Scientist: The target is an SseB protein N-terminal domain-containing protein from Actinomycetes.

Target sequence: MSYSVFVQRFAHGDAAPMDDALAQELLAPYVVRSEPEFGFVRIAASDGGRADVYASPGSLMVSRFSWGGILDVLAGLVERLDAVLLLQEGVAVLATAGQRAHLPPELQPDAVVVDLTGAAVRAVIEGL

Starting nanobody, numbered sequentially along the chain: EVQLVESGGGLVQAGGSLRLSCVASGIIDDNNFMAWYRQPPGNERDWVATINRDNKFYADSVKGRFTVSRDNAKNTLYLQMNSLEPEDTATYYCWDIFRKIWGQGTLVTVSS

A model of the two together, with the target as the first chain:
Amino acid sequence: MSYSVFVQRFAHGDAAPMDDALAQELLAPYVVRSEPEFGFVRIAASDGGRADVYASPGSLMVSRFSWGGILDVLAGLVERLDAVLLLQEGVAVLATAGQRAHLPPELQPDAVVVDLTGAAVRAVIEGL
Amino acid sequence: EVQLVESGGGLVQAGGSLRLSCVASGIIDDNNFMAWYRQPPGNERDWVATINRDNKFYADSVKGRFTVSRDNAKNTLYLQMNSLEPEDTATYYCWDIFRKIWGQGTLVTVSS
């Protein structure tokens, strides 16, 4: 099964805008391939791990990602954007407890608050 | 309780087209993340497409051939499938990411 996750900001129970320019800036050091007309970048971490990132206004979809360093990159991105990591199973991974109240009500019960690191993200995904 | 019901599957010759529908019994709004998945016979369920607002994401295997869309007035998610190939044969499911519910699926068979 191909696995995808979303970097998405929420406010007041709904999807909210993100700082798309900051998102591009934060990804830029890791980009190894870019197809701007499709909103696509391939990123690589120092350990050789890779991910495919598809950008739309206010949302990122990340697929085909490796464990390890690339998840640390994603975790840092989520934190800097004041976003959550929305897993394809409908579990939101939160950096702070206060973010839970901003989620759509359907996402609130299963959301998990972690110290936002790649290892913590991996542990949530593998525990599903 | 919200339910999702897919329809529009069937037998189609290679090169043909089908439009799948997924009707929700409750309100779908633009902020929901809705997706299509497919399960080929004897295989795992694979992601096909996702929509949130006007943001549309596609698996590489279907990009350029499939289009996801939605009609909020009808609480319906669509998948337009063009240039169908035998490897597109699968049961197609819709998925509501927020509510964590699957539809029951609709079978698409593409014959050579």

Colleague: All structures and binding changes here are computed predictions, with nothing measured in the lab.

Scientist: I only have budget for variants predicted to improve binding. Does the nanobody's Ile97 to Leu qualify?

Colleague: It doesn't; predicted binding is about flat. In CDR3, Ile97 rests against target Leu86, and leucine also reaches target Phe6, Gln88 and Gly90. Binder Phe57 loses target Phe6, though, so the changes may cancel. The starting design remains our template, the best so far.

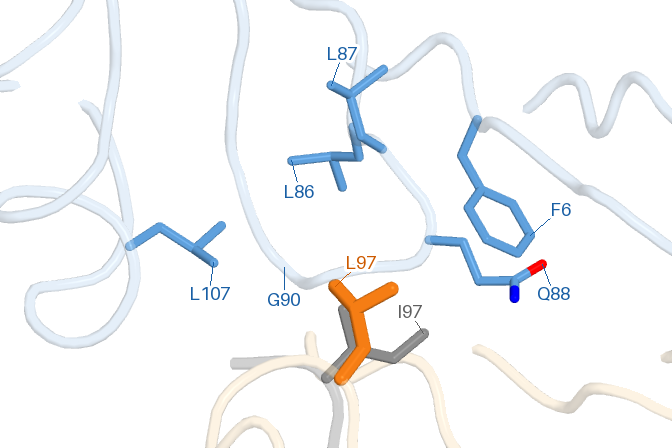
Ile97 to Leu near target Phe6, Leu86, Gln88 and Gly90, with the old side chain gray, the new one orange and target residues blue. In every panel, a dashed line is a polar contact in that particular model; only those that persist from model to model count as bonds in the text.

Scientist: Tell me what Phe57 to Leu, Ile97 to Pro and Phe98 to Tyr do to predicted affinity.

Colleague: They lower it sharply, leaving no reliable binding arrangement. In the template, Phe57 in CDR2 covers target Phe6, Tyr54, Ser56 and Met61, while Phe98 in CDR3 meets target Phe10, Pro104 and Leu107. Both largely hydrophobic patches are disturbed, and proline constrains the backbone, so no single cause stands out.

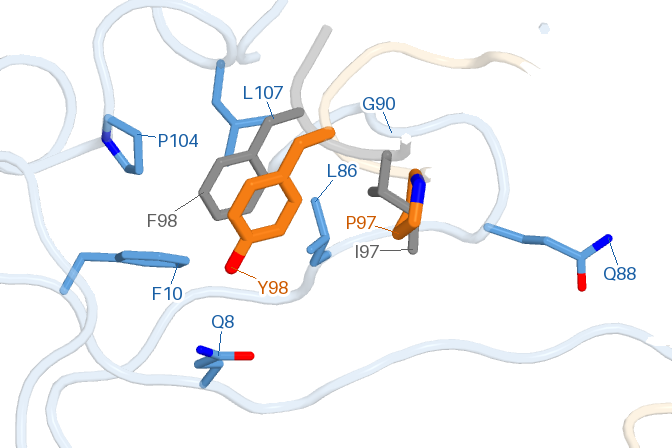
Phe98 to Tyr and Ile97 to Pro near target Phe10, Leu86, Pro104 and Leu107.

Scientist: Asn52 to His, Tyr58 to His and Ile97 to Leu: keep or toss?

Colleague: Keep; predicted binding improves greatly, making this the template. In CDR2, His52 grazes target Gln8, as asparagine did, plus Ala15, and His58 newly brushes target Tyr54. Leu97 meets target Leu86 and Gly90. Binder Phe33 gains target Phe10, and binder Trp47 gains target Tyr54. Leu97 alone was neutral, so the histidines or the combination may seat the binder better.

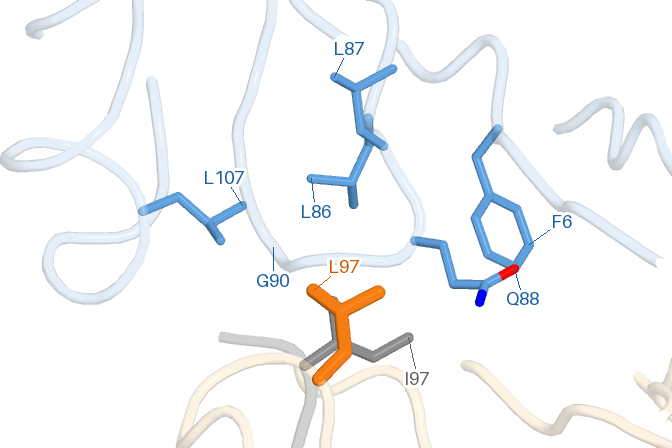
Ile97 to Leu near target Leu86 and Gly90.

Scientist: In what direction, if any, would Phe57 to Thr, His58 to Met and Leu97 to Thr move binding?

Colleague: Steeply downward in the prediction, with no dependable placement on the target. Small, polar threonines probably cannot replace Phe57 against target Phe6, Tyr54 and Met61, or Leu97 against target Leu86. The share due to Met58 is unknown.

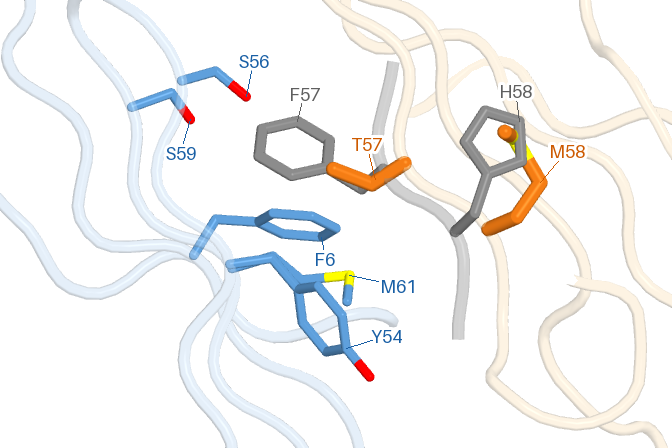
Phe57 to Thr and His58 to Met near target Phe6, Tyr54 and Met61.

Scientist: Is this binder improved by Asn31 to Lys?

Colleague: It appears so; predicted binding rises, and the template takes Lys31. In CDR1, asparagine hydrogen-bonds to target Asp14 and the backbone of Gly13 and Ala15. Lysine gives up those bonds and simply lies against Asp14. Its positive charge may suit that acidic neighbor, but no salt bridge appears, so the contacts don't fully explain the gain.

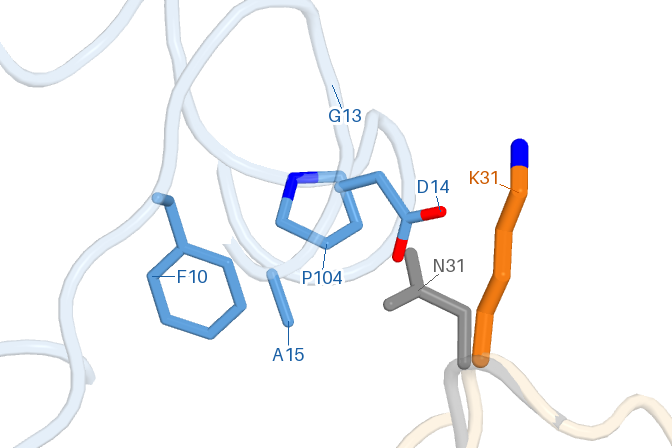
Asn31 to Lys near target Gly13, Asp14 and Ala15.

Scientist: Would His52 to Tyr, Asn55 to Ile and Lys100 to His earn a place in my budget?

Colleague: They wouldn't; predicted binding goes far down. Tyr52 presses closer to target Gln8 and Ala15, but Ile55 loses asparagine's hydrogen bond to the backbone of target Pro57. In CDR3, His100 turns to target Glu89, abandoning lysine's salt bridge with target Asp110. Those polar losses plausibly outweigh the added packing.

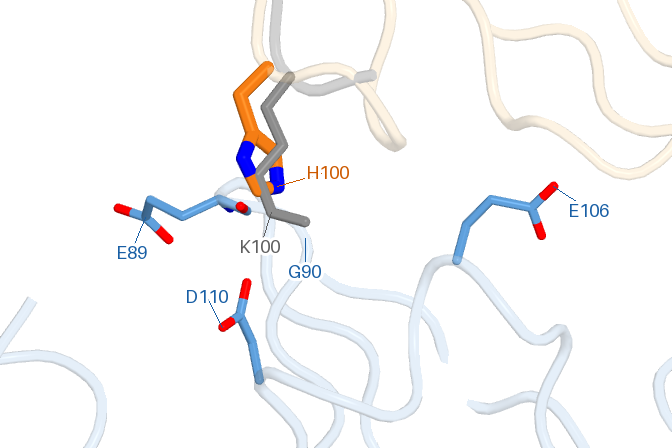
Lys100 to His near target Glu89, Gly90 and Asp110.

Scientist: What do Phe33 to Leu, Asn55 to Phe and Lys100 to Pro do to affinity?

Colleague: They lower predicted affinity a lot, and the binder shifts position. Phe33 in CDR1 spans target Phe6, Gln8, Phe10 and Leu86; leucine retains only Phe6. The hydrogen bond to target Pro57 and the salt bridge to target Asp110 vanish again, since neither Phe55 nor Pro100 has a side chain that can supply them.

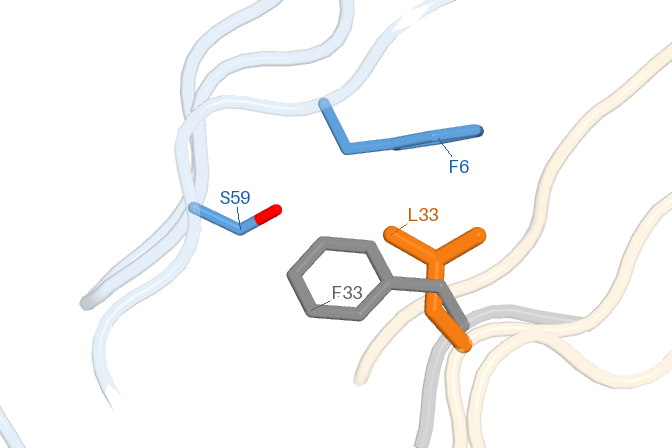
Phe33 to Leu near target Phe6 and Ser59, with the old binder laid onto the new pose.

Scientist: Keep or toss Phe33 to Ile, Phe57 to Met and Leu97 to Phe?

Colleague: Toss; modelled binding worsens greatly. Ile33 holds only target Phe6, Met57 loses that same ring, and Phe97 trades target Gly90 for Gln88. Binder Asp60 also loses salt bridges to target Arg33 and Arg42. All the replacements are hydrophobic, which suggests shape matters too.

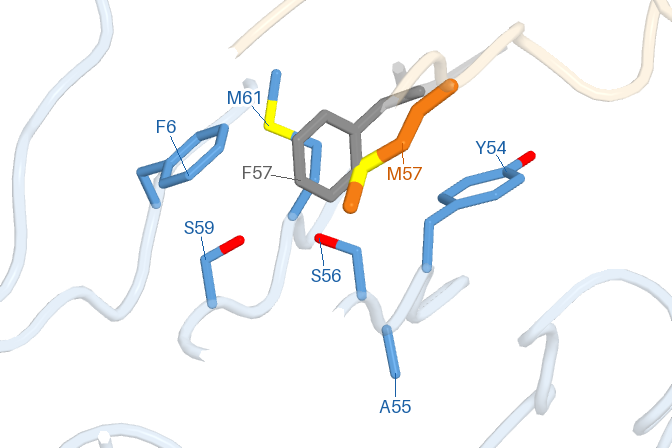
Phe57 to Met near target Phe6, Tyr54, Ser56 and Met61.

Scientist: Which way would Phe33 to Leu alone move binding?

Colleague: Downward, the prediction says. Leucine stays on target Phe6 but lets go of Gln8, Phe10 and Leu86. With the mutation isolated, we can infer that this template benefits from the larger ring's reach across the target's strands.

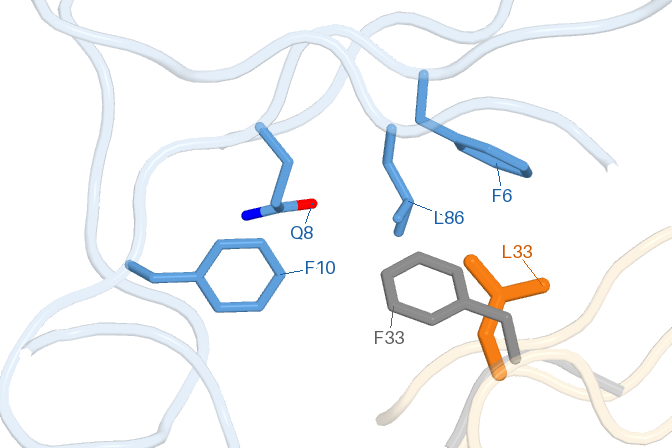
Phe33 to Leu near target Phe6, Gln8, Phe10 and Leu86.

Scientist: Does Lys56 to Thr improve the binder?

Colleague: It appears not; predicted binding hardly changes. Either side chain at this CDR2 position only skims target Ser56, so the lysine's charge seems to contribute little. The template keeps Lys56.

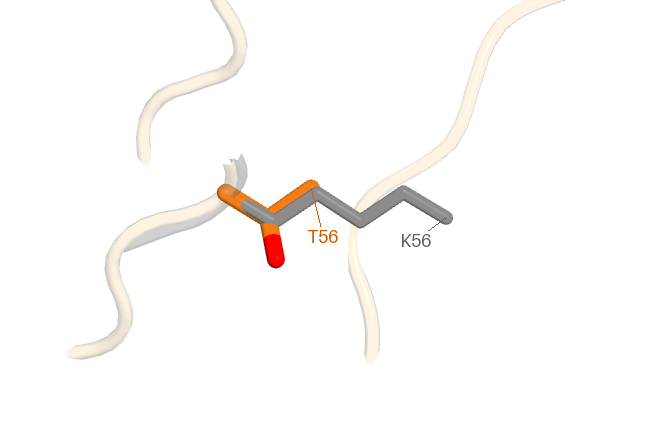
Lys56 to Thr, with no target residue close enough to be drawn.

Scientist: Do Arg53 to Glu, Lys56 to Asn and Phe57 to Met qualify for the budget?

Colleague: They don't; computed binding falls a long way. Glu53 in CDR2 loses arginine's salt bridge to target Asp14, although binder Lys31 takes it over. Asn56 makes no lasting contact. Met57 touches target Ser59 and Met61 but leaves Phe6, Tyr54 and Ser56. I suspect the missing ring most, though it isn't isolated.

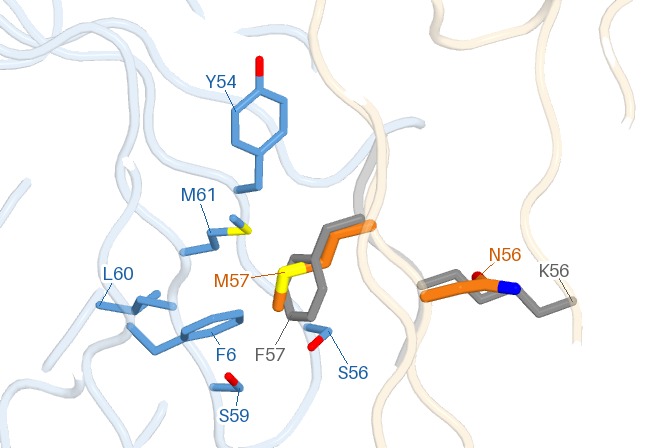
Phe57 to Met and Lys56 to Asn near target Phe6, Tyr54, Ser56 and Met61.

Scientist: Tell me how Lys31 to Asn, Arg53 to Gln and Asp54 to Gly affect affinity.

Colleague: They lower the predicted affinity. Asn31 recovers its old hydrogen bonds, but Gln53 cannot keep the salt bridge to target Asp14. Position 54 stays clear of the target either way. Neither 31 nor 53 now offers Asp14 a positive charge, a plausible reason for the drop.

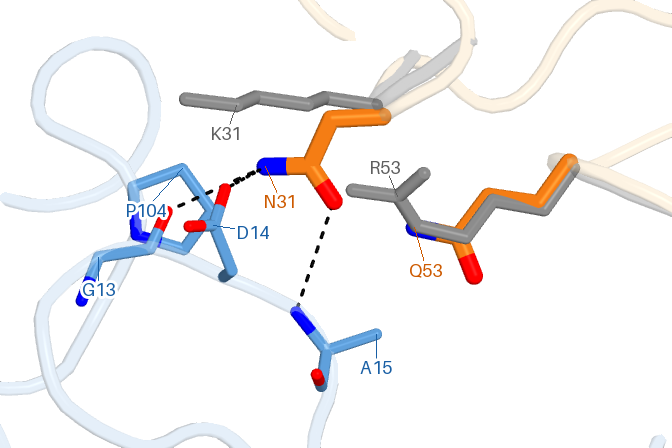
Lys31 to Asn and Arg53 to Gln near target Gly13, Asp14 and Ala15.

Scientist: Phe33 to His, Asn55 to Glu and Phe98 to Tyr: keep or toss?

Colleague: Toss; predicted binding is much worse. His33 retains only target Phe6, Glu55 loses the bond to target Pro57's backbone, and Tyr98 keeps target Pro104 and Leu107 but drops Glu106. Unlike asparagine, charged glutamate cannot donate a hydrogen bond, and the more polar rings may suit these greasy surfaces less.

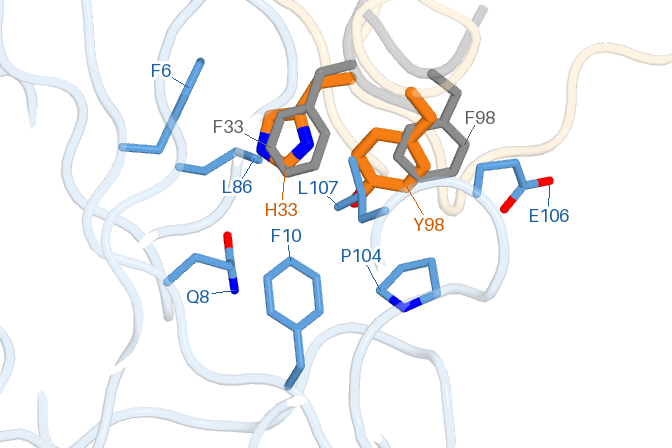
Phe98 to Tyr and Phe33 to His near target Phe6, Phe10, Pro104 and Leu107.

Scientist: In what direction would Phe33 to Leu, Ala59 to Thr and Phe98 to Leu take binding?

Colleague: Far downward, as modelled. Leu33 again meets only target Phe6, and Leu98 holds target Leu107 while losing Pro104 and Glu106. Thr59 in CDR2 grazes target Tyr54 just as alanine does. Shrinking both rings probably leaves too much surface uncovered.

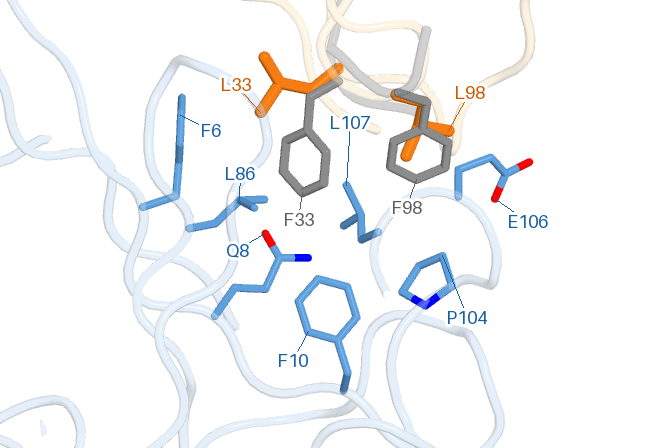
Phe33 to Leu and Phe98 to Leu near target Phe6, Phe10, Pro104 and Leu107.

Scientist: Is the binder improved by Phe33 to Leu, His52 to Phe and Arg53 to Glu?

Colleague: It appears so; predicted binding rises, and all three enter the template. Leu33 still meets only target Phe6, but Phe52 now sits against target Phe6, Gln8 and Ala15, where histidine made only glancing contact with the latter two. Glu53 gives up target Asp14, and Lys31 forms that salt bridge instead. Since Leu33 alone was unfavorable, its partners apparently compensate, perhaps because the new ring covers some of what the old one did.

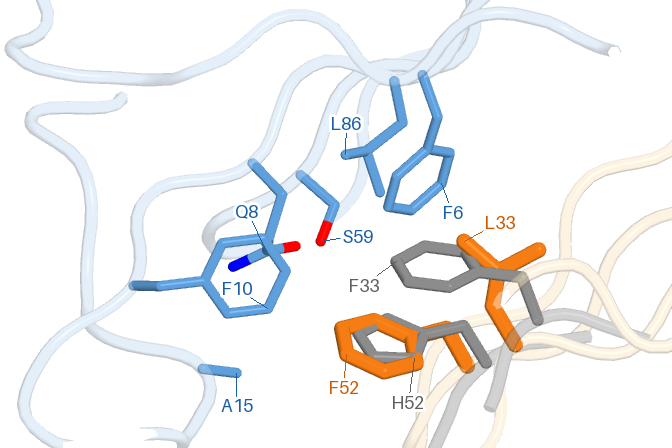
Phe33 to Leu and His52 to Phe near target Phe6, Gln8 and Ala15.

Scientist: Should my budget cover Thr50 to Ala, Phe57 to Ile and Phe98 to Tyr?

Colleague: No; expected binding drops steeply. Ala50 in CDR2 sits closer to target Phe6 than threonine does, but Ile57 keeps only target Met61 from the ring's broad footprint. Tyr98 loses target Phe10, and binder Phe52 slips off target Phe6. The aromatic packing seems to weaken as a whole.

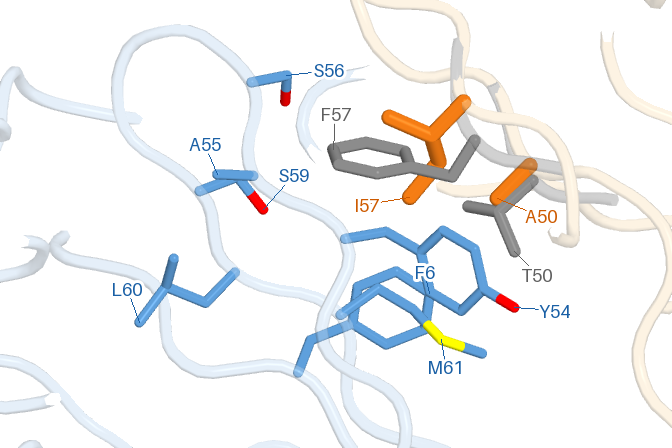
Phe57 to Ile and Thr50 to Ala near target Phe6, Tyr54 and Met61.

Scientist: What happens to affinity with Ala59 to Ser, Leu97 to Gly and Phe98 to Leu?

Colleague: Predicted affinity falls sharply, and no trustworthy complex emerges. Glycine removes the side chain lying against target Leu86, Gln88 and Gly90, while leucine replaces the ring on target Phe10, Pro104 and Leu107. That probably matters more than altering Ala59, which only skims target Tyr54.

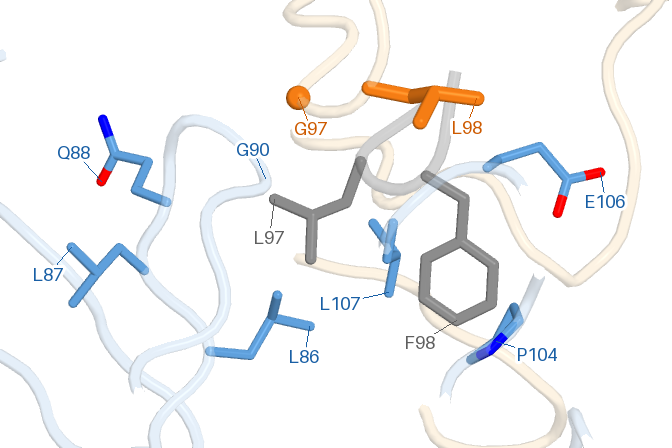
Leu97 to Gly and Phe98 to Leu near target Leu86, Gln88, Pro104 and Leu107.

Scientist: Phe52 to Pro, Glu53 to Ile and Ala59 to Leu: keep or toss?

Colleague: Toss; predicted binding worsens. Ile53 gains packing with target Gln8, Phe10 and Ala15, and Leu59 with target Tyr54, Ala55 and Ser56. But Pro52 leaves target Phe6, Gln8 and Ala15 for Ser59, and binder Trp47 loses target Ser4 and Ser63. The new contacts apparently fail to offset those losses.

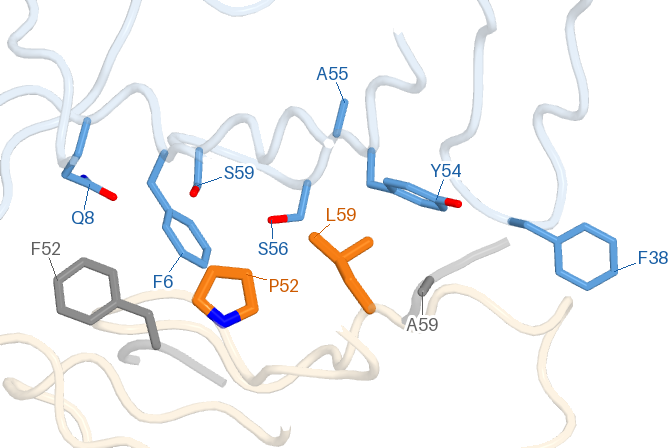
Phe52 to Pro and Ala59 to Leu near target Phe6, Gln8, Tyr54 and Ser56.

Scientist: Which design is best overall?

Colleague: The template carrying Lys31, Leu33, Phe52, Glu53, His58 and Leu97. It is predicted to bind far better than the start, with a confidently modelled interface.

Final sequence: EVQLVESGGGLVQAGGSLRLSCVASGIIDDKNLMAWYRQPPGNERDWVATIFEDNKFHADSVKGRFTVSRDNAKNTLYLQMNSLEPEDTATYYCWDLFRKIWGQGTLVTVSS

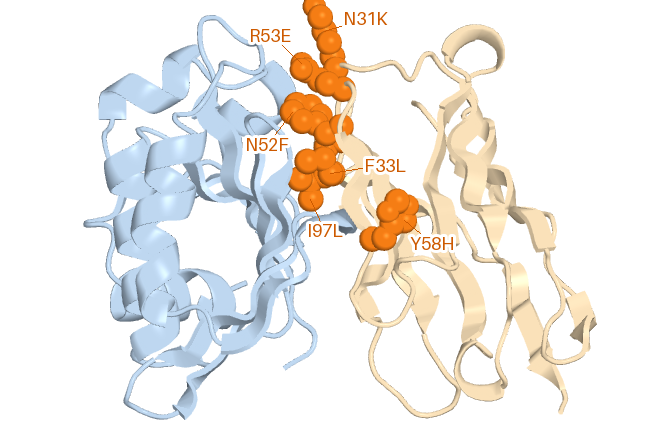
The final complex, with the target pale blue, the binder pale orange and side chains that differ from the start as orange spheres.

Scientist: So what does this target want from a binder?

Colleague: The predictions favor broad hydrophobic coverage of its strands. Binder Phe57 covers target Phe6, Tyr54 and Met61, with framework Trp47 alongside. Binder Phe98 meets target Phe10, Pro104 and Leu107, and leucine or isoleucine at 97 suits target Leu86. A ring near target Phe6 and Gln8 also seems useful, from either Phe33 or Phe52.

Around that core, they favor a positive side chain facing target Asp14, Lys100 paired with target Asp110, and Asn55 bonded to target Pro57's backbone. Binder Asp60 and Lys63 add salt bridges, and Trp95 bonds to target Gln88's backbone, though these positions were never varied.

They argue against shrinking Phe33 without compensation, or putting glycine, proline or threonine at 97. Every round replacing Phe57, Phe98, Asn55 or Lys100 also fares much worse, but always alongside other mutations, so each one's individual importance remains an inference.